Mutations in a minibinder against ribose-5-phosphate isomerase

The target was a bacterial ribose-5-phosphate isomerase, an enzyme that interconverts ribose 5-phosphate and ribulose 5-phosphate. The site brought a strand and its flanking loops, near the N-terminus, together with a loop and helix near the C-terminus.

Target sequence: MKIAVINETSAADRNADILAALEGRGHEIFNVGMTKNGTKPELFYTHTGLMTAILLNLKRVDFVVGGCGTGQGYLDSAMQYPGVFCGHILNALDAWLFTQINGGNCISLALNQGYGWAADVNLRFIFDRIFSVESGSGYPAHRKEPQKAARLKLEEISSLSHRSMAEIIEVLPDDVVLPALEYPGMKPFIEIESLEDPALRAAFQKRLKY

Starting minibinder, 64 residues: GVDNIDWEELLKNAPPSERNFYEAFIDYMEAMDEDSGLDSLNDLSLDQVEEAYQRAYRLLYGRR

Here is the predicted structure of the unmutated complex.
């Protein structure tokens, strides 16, 4: 699976712990966001939520590991966009239930909440329940098919209840779009000129003055 | 100067398969360099250049 890690300024000091807990599981891991609190240029969860939505809608990655101090701001931000199905994950039980019932393509970690000196262990337990188990088996097991039907319905709802990503990129304020798109490495990572969706390619080019 | 890197020329001549890497690498170096302009990138320390290289590599090629 292709997994992006996208940390924002309030909890980016956990970036190395997140990467270490993800490595060795057979996934491709892309470190897209900040690696240390308060470094320049700075990303806030309003930016990392948009970066999440861009990468998932482009299918540049399959899954995003994000969050913030509480995980609530990043969750709210990322879920404003079509095609983002994000879970707020405090512990291994949340991670397992989300993976089995809801599937999802994104998690929001509460990185300043209860992580202390055992943060690496907590992250490994969380990732064991997301990336080392079969997804979508349901809970209880007899609920597997209704839960799958609900996930498919939520995908339909998401596509009908939002503007397209191209329209969103065109209308969002500069102070949201530009920090996200101009963050170091972001433009070459998304490969704007090679995008197959012409409306989305044009929207990016307009905002970046390509 | 032969010892000076012309970053614009390097990008212009990069094969398409390597261009994204060099763009990310330059992006990370520019973020470390408080002065503007590609010429000032040649003043970065070896540790800064190595760090930017590793960030670009991990970004574009991924790691297990």

All structures and outcomes described here were computed, and none was measured.

The first variant, N20W with R55L, ranked far lower than the start. In the binder's second helix, N20 had touched target P188 and hydrogen-bonded to target E191, while R55, in the third helix, had bonded to the backbone of target G33. The variant could not be placed reliably on the target. Losing those polar links was a plausible cause, though either mutation could have been responsible.

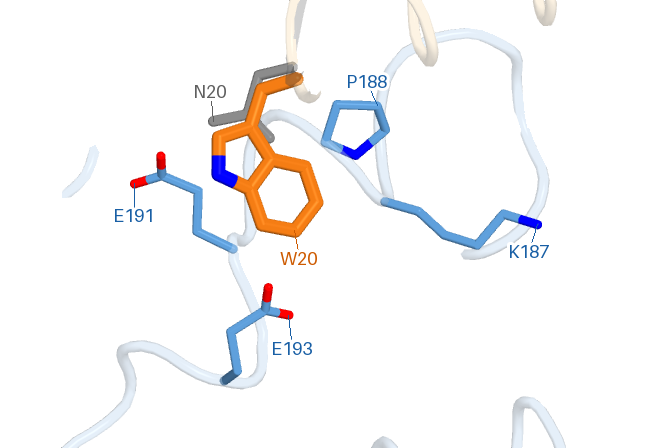
N20W is shown with the old side chain in gray, the new one in orange, and target K187, P188, E191 and E193 in blue. Dashes in these pictures mark polar contacts in a single prediction; the text goes by what most predictions agree on, which may be fewer bonds.

With D27T, predicted affinity was far lower than for the start. D27, in the second helix, had rested against target P184 and hydrogen-bonded to the backbone of target G185. No dependable binding mode emerged with threonine. It can form hydrogen bonds too, but it branches close to the backbone, which may have suited neither the helix nor this close approach.

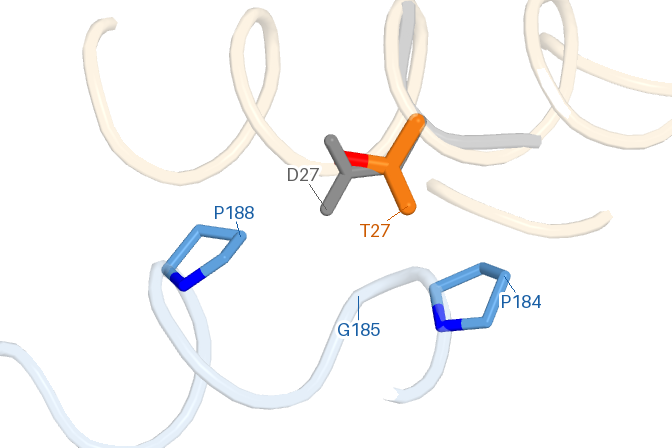
D27T is overlaid on the earlier design's pose beside target P184, G185 and P188.

Y28Q also ranked far below the start. The binder's tyrosine had lain against target P184, and with glutamine the arrangement of the complex became uncertain. Aromatic rings pair well with proline, and a flexible amide probably could not replace that surface.

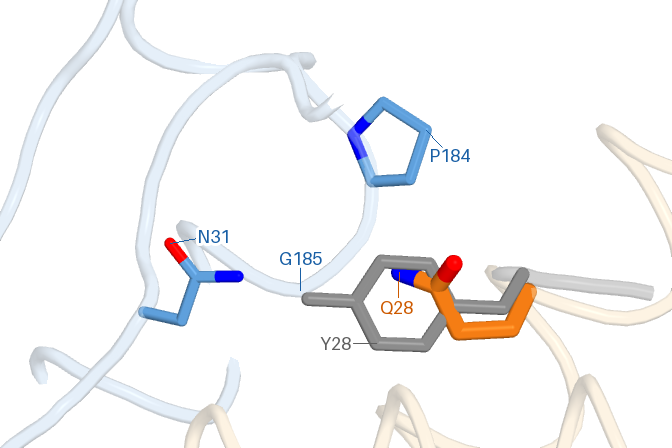
Y28Q is superimposed on the earlier design's pose, with target N31, P184 and G185.

D27S with D33A ranked higher than the start and became the current lead. S27 kept both the contact with target P184 and the hydrogen bond to the backbone of target G185, and binder L60 now reached target F189. Binder position 33 had no consistent contact before or after. A small, neutral hydroxyl may have fitted this loop more easily than a carboxylate, but the two mutations were not tested separately.

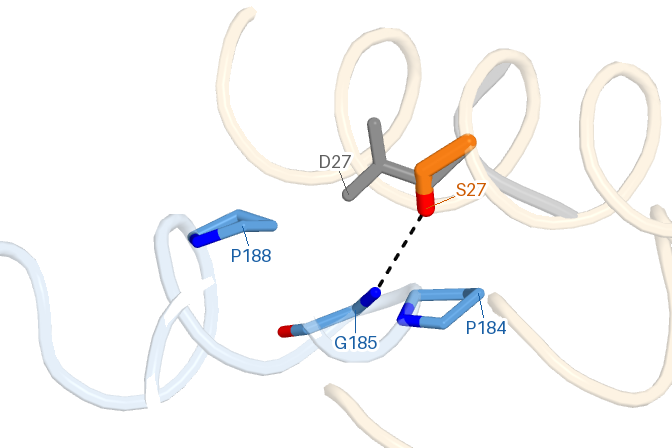
D27S is shown against target P184, G185 and P188.

The variant carrying N20F and A24V was expected to be a far weaker binder than the current lead. Both original residues had touched target P188, with N20 also bonding to target E191, and no convincing complex was obtained without them. Phenylalanine cannot make that hydrogen bond, and valine may have crowded the proline, so either was a possible cause.

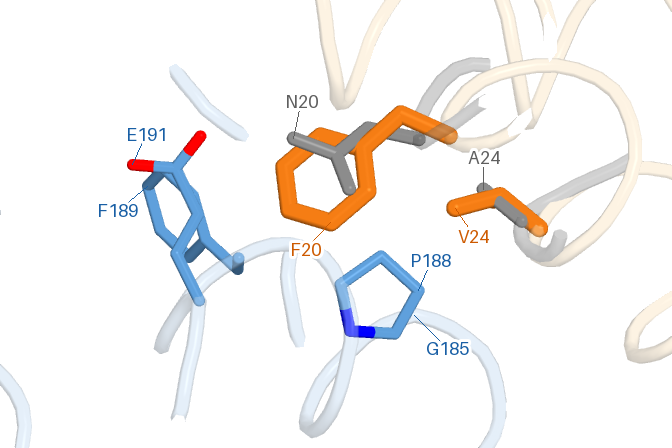
N20F and A24V appear with target G185, P188, F189 and E191.

Predicted affinity rose with D3L and N20R, and both were carried into the current lead. R20 formed a salt bridge with target E191 and a hydrogen bond to the backbone of target P188, although it also came near the positive charge of target R60. Binder position 3, in a loop, made no lasting contact in either form. The new charge pair was the likelier explanation, but a contribution from D3L could not be excluded.

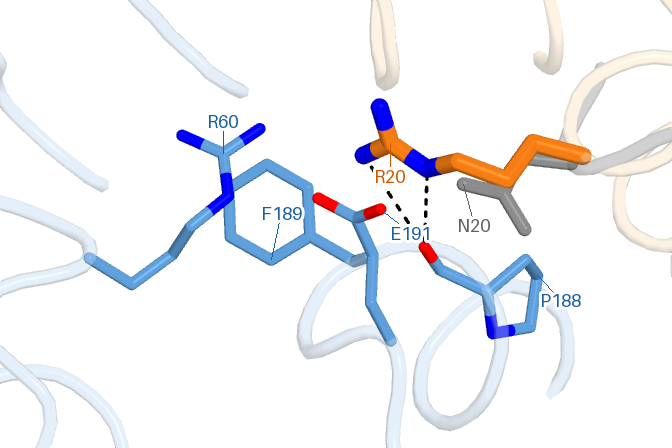
N20R is drawn among target R60, P188, F189 and E191.

R58D ranked higher again and was kept in the current lead. This third-helix position lay at the margin of the interface, where arginine had grazed target I29 and aspartate grazed target I29 and F30. Binder R55 gained a hydrogen bond to the backbone of target N31, while binder L60 eased away from target F189. The benefit may have come from a small shift of the helix, since the residue's own contacts did not explain it.

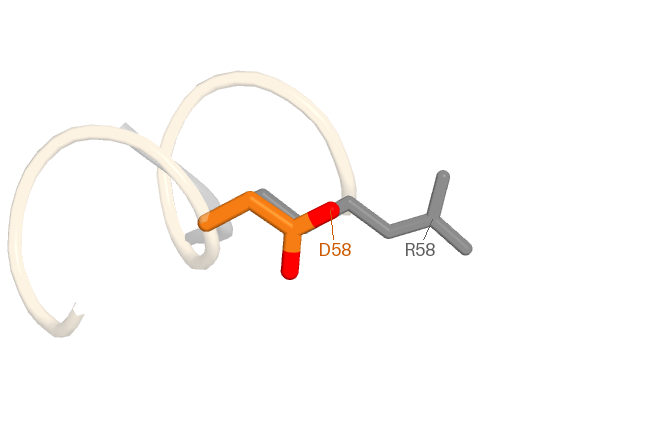
R58D is shown with no target residue near enough to be drawn.

Combining L60V with R64M lowered predicted affinity relative to the current lead. At the binder's C-terminus, methionine kept the main-chain hydrogen bond to target G24 and lay along target G26, H27 and E28, but gave up arginine's salt bridge to that glutamate. L60 had only brushed the target, and valine reached even less of it. Binder A24 and D35 also lost their packing against target P188 and T39, respectively. The missing salt bridge may have mattered, though its effect was not isolated.

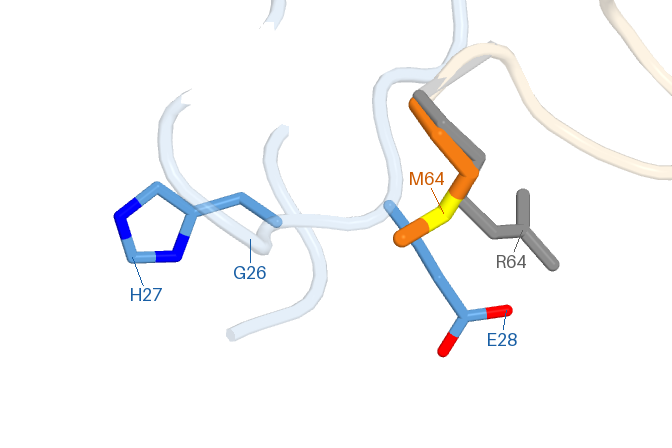
R64M appears alongside target G26, H27 and E28.

R63I ranked about level with the current lead and was not kept. In the binder's tail, R63 had touched target L19 and formed a salt bridge with target E23. Isoleucine packed against both and preserved the main-chain hydrogen bond to target I29. Either that salt bridge was worth little or the new packing made up for it.

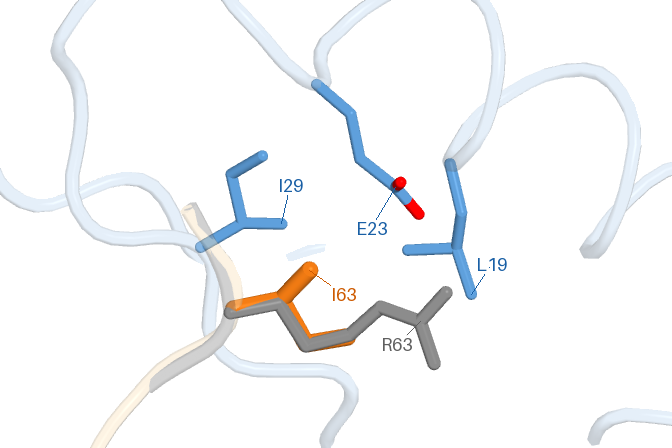
R63I is shown with target L19, E23 and I29.

S27A with L60F ranked far lower than the current lead. Alanine still touched target P184 but had no hydroxyl to bond to target G185, while F60 settled against target P188 and F189. Along the binder's second helix, A24, Y28 and A31 each lost some packing, although Y28 gained a hydrogen bond to the backbone of target P184. The lost hydroxyl, the added bulk or both may have unseated that helix.

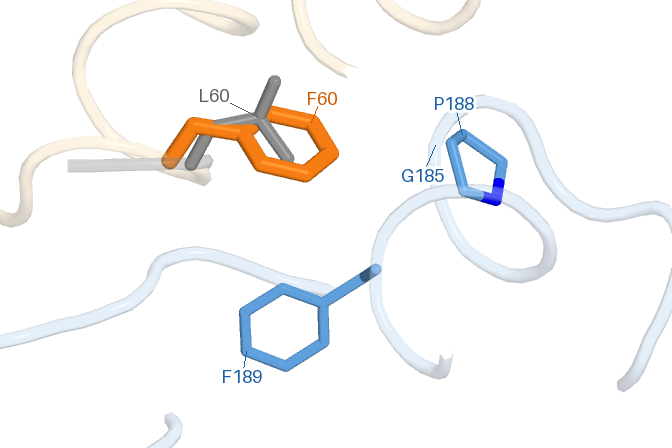
L60F is drawn next to target G185, P188 and F189.

For E23H with R55Y, predicted affinity fell far below that of the current lead. Binder E23 had leaned on target P188, and R55 had hydrogen-bonded to the backbone of target N31 and G33. The variant's position was too uncertain to assign new contacts. Tyrosine was probably a poor substitute for arginine as a donor to that backbone, but the histidine could also have contributed.

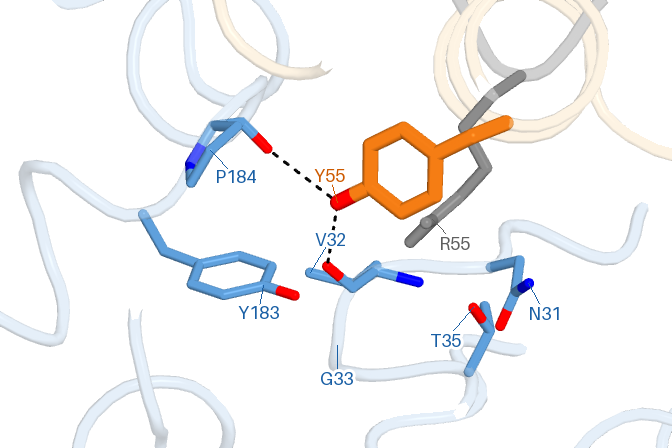
R55Y appears with target N31, V32, G33, T35, Y183 and P184.

L59A was expected to be a far weaker binder than the current lead. From the third helix, leucine had nestled among target V32, G185 and F189, spanning both parts of the site, whereas alanine only skimmed the surface. New hydrogen bonds appeared at binder Y28, R55 and D58, but S27 lost its bond to target G185 and binder E23 left target P188. The extra polar contacts apparently could not compensate for an emptied hydrophobic patch.

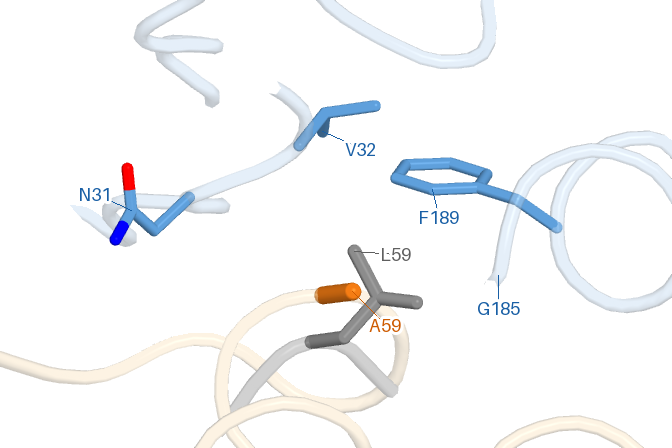
L59A is shown facing target N31, V32, G185 and F189.

D35E with Q48E left predicted affinity essentially unchanged, and the current lead stayed. Like the aspartate, binder E35 touched target T39 and hydrogen-bonded to the backbone of target K40, suggesting that this loop accepted either length of acid. Binder position 48 had no stable target partner. Elsewhere, L60 regained target F189 and A31 lost target P184.

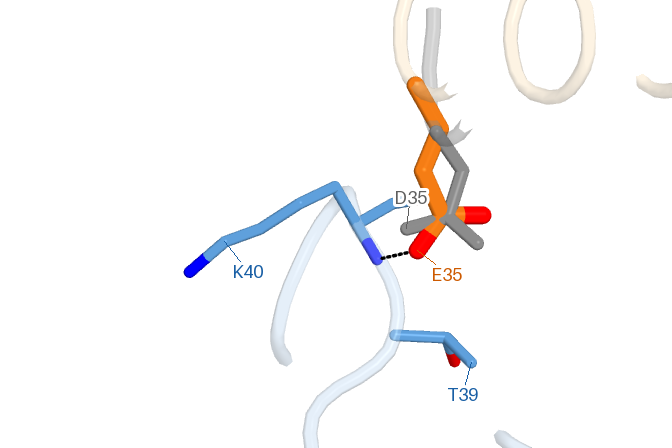
D35E is drawn beside target T39 and K40.

D58N ranked about the same as the current lead and was not adopted. Asparagine, like aspartate, made only glancing contact with target I29 and F30. This suggested that the earlier gain at this position owed more to removing arginine than to adding a negative charge.

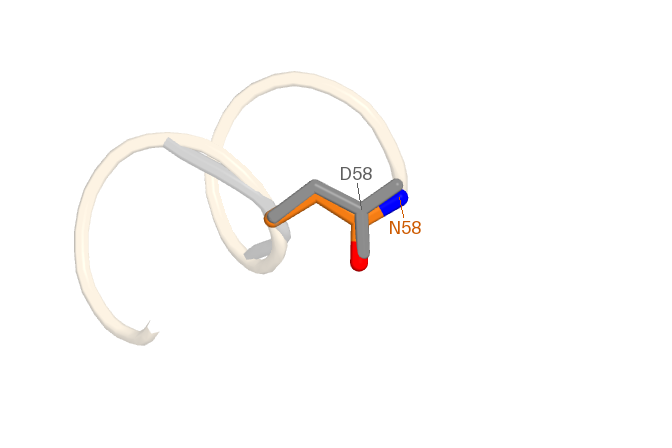
D58N appears without target residues, none being close enough to draw.

The D35L and R64K variant ranked lower than the current lead. Leucine lost the hydrogen bond to target K40 and the packing against target T39. Lysine kept the main-chain bond to target G24 but, despite its charge, did not pair with target E28. Here too, binder L60 gained target F189 while A31 lost target P184. Either lost polar interaction could have accounted for the decline.

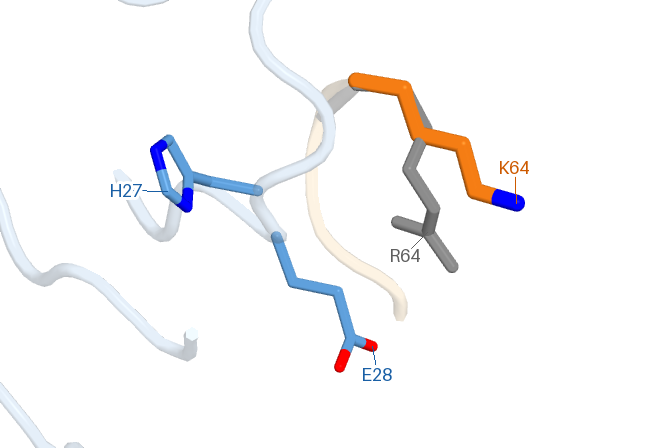
R64K is shown near target H27 and E28.

With L59F, predicted affinity was far lower than for the current lead. The ring kept leucine's partners and added target P184 and M186, and binder Y28, A31 and R55 picked up contacts. However, S27 lost its hydrogen bond to target G185, and A24 came away from target P188. Taken with the alanine result, this suggested a space sized for leucine, where too much or too little bulk disturbed the second helix.

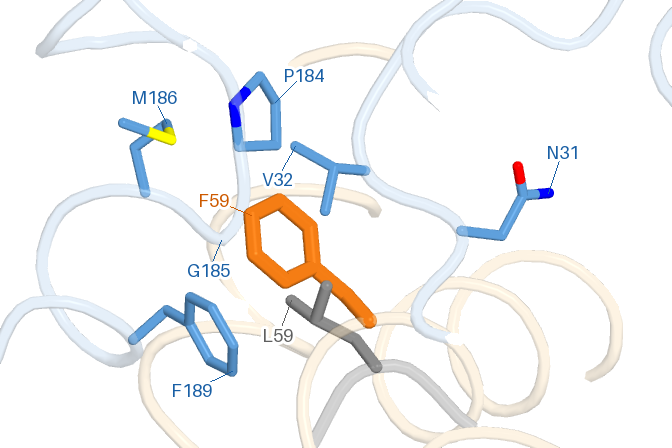
L59F is drawn among target N31, V32, P184, G185, M186 and F189.

The best design overall carried D3L, N20R, D27S, D33A and R58D. It ranked far higher than the start, and its interface was predicted with confidence.

Final sequence: GVLNIDWEELLKNAPPSERRFYEAFISYMEAMAEDSGLDSLNDLSLDQVEEAYQRAYDLLYGRR

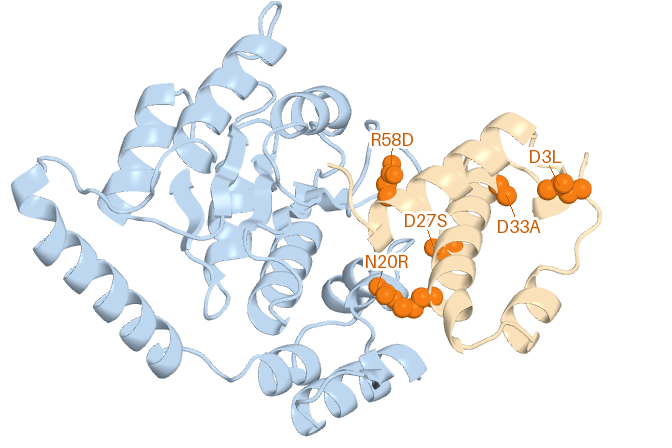
The whole final complex is shown with the target in pale blue, the binder in pale orange, and side chains that differ from the start as orange spheres.

The predictions favored a binder that fitted closely around target P184, G185, P188 and F189. The clearest preferences were for leucine at binder position 59, between target V32 and F189, and tyrosine at 28, against target P184. Position 27 was best served by a small side chain able to hydrogen-bond to the backbone of target G185, as serine did. Around this center, and on the less direct evidence of paired mutations, they favored arginine at 20 for target E191, arginine at 55 for the backbone of target N31 and G33, an acid at 35 for the backbone of target K40, and arginine at 64 for target E28. Position 63 accepted arginine or isoleucine, and 58 accepted aspartate or asparagine.

The changes to avoid were alanine or phenylalanine at 59, threonine at 27, glutamine at 28 and a return to arginine at 58. Aromatic residues at 20 and replacements for R55 were also suspect, though each was tested only alongside another mutation. Added contacts did not raise predicted affinity when they came at the expense of the second helix's fit against the target.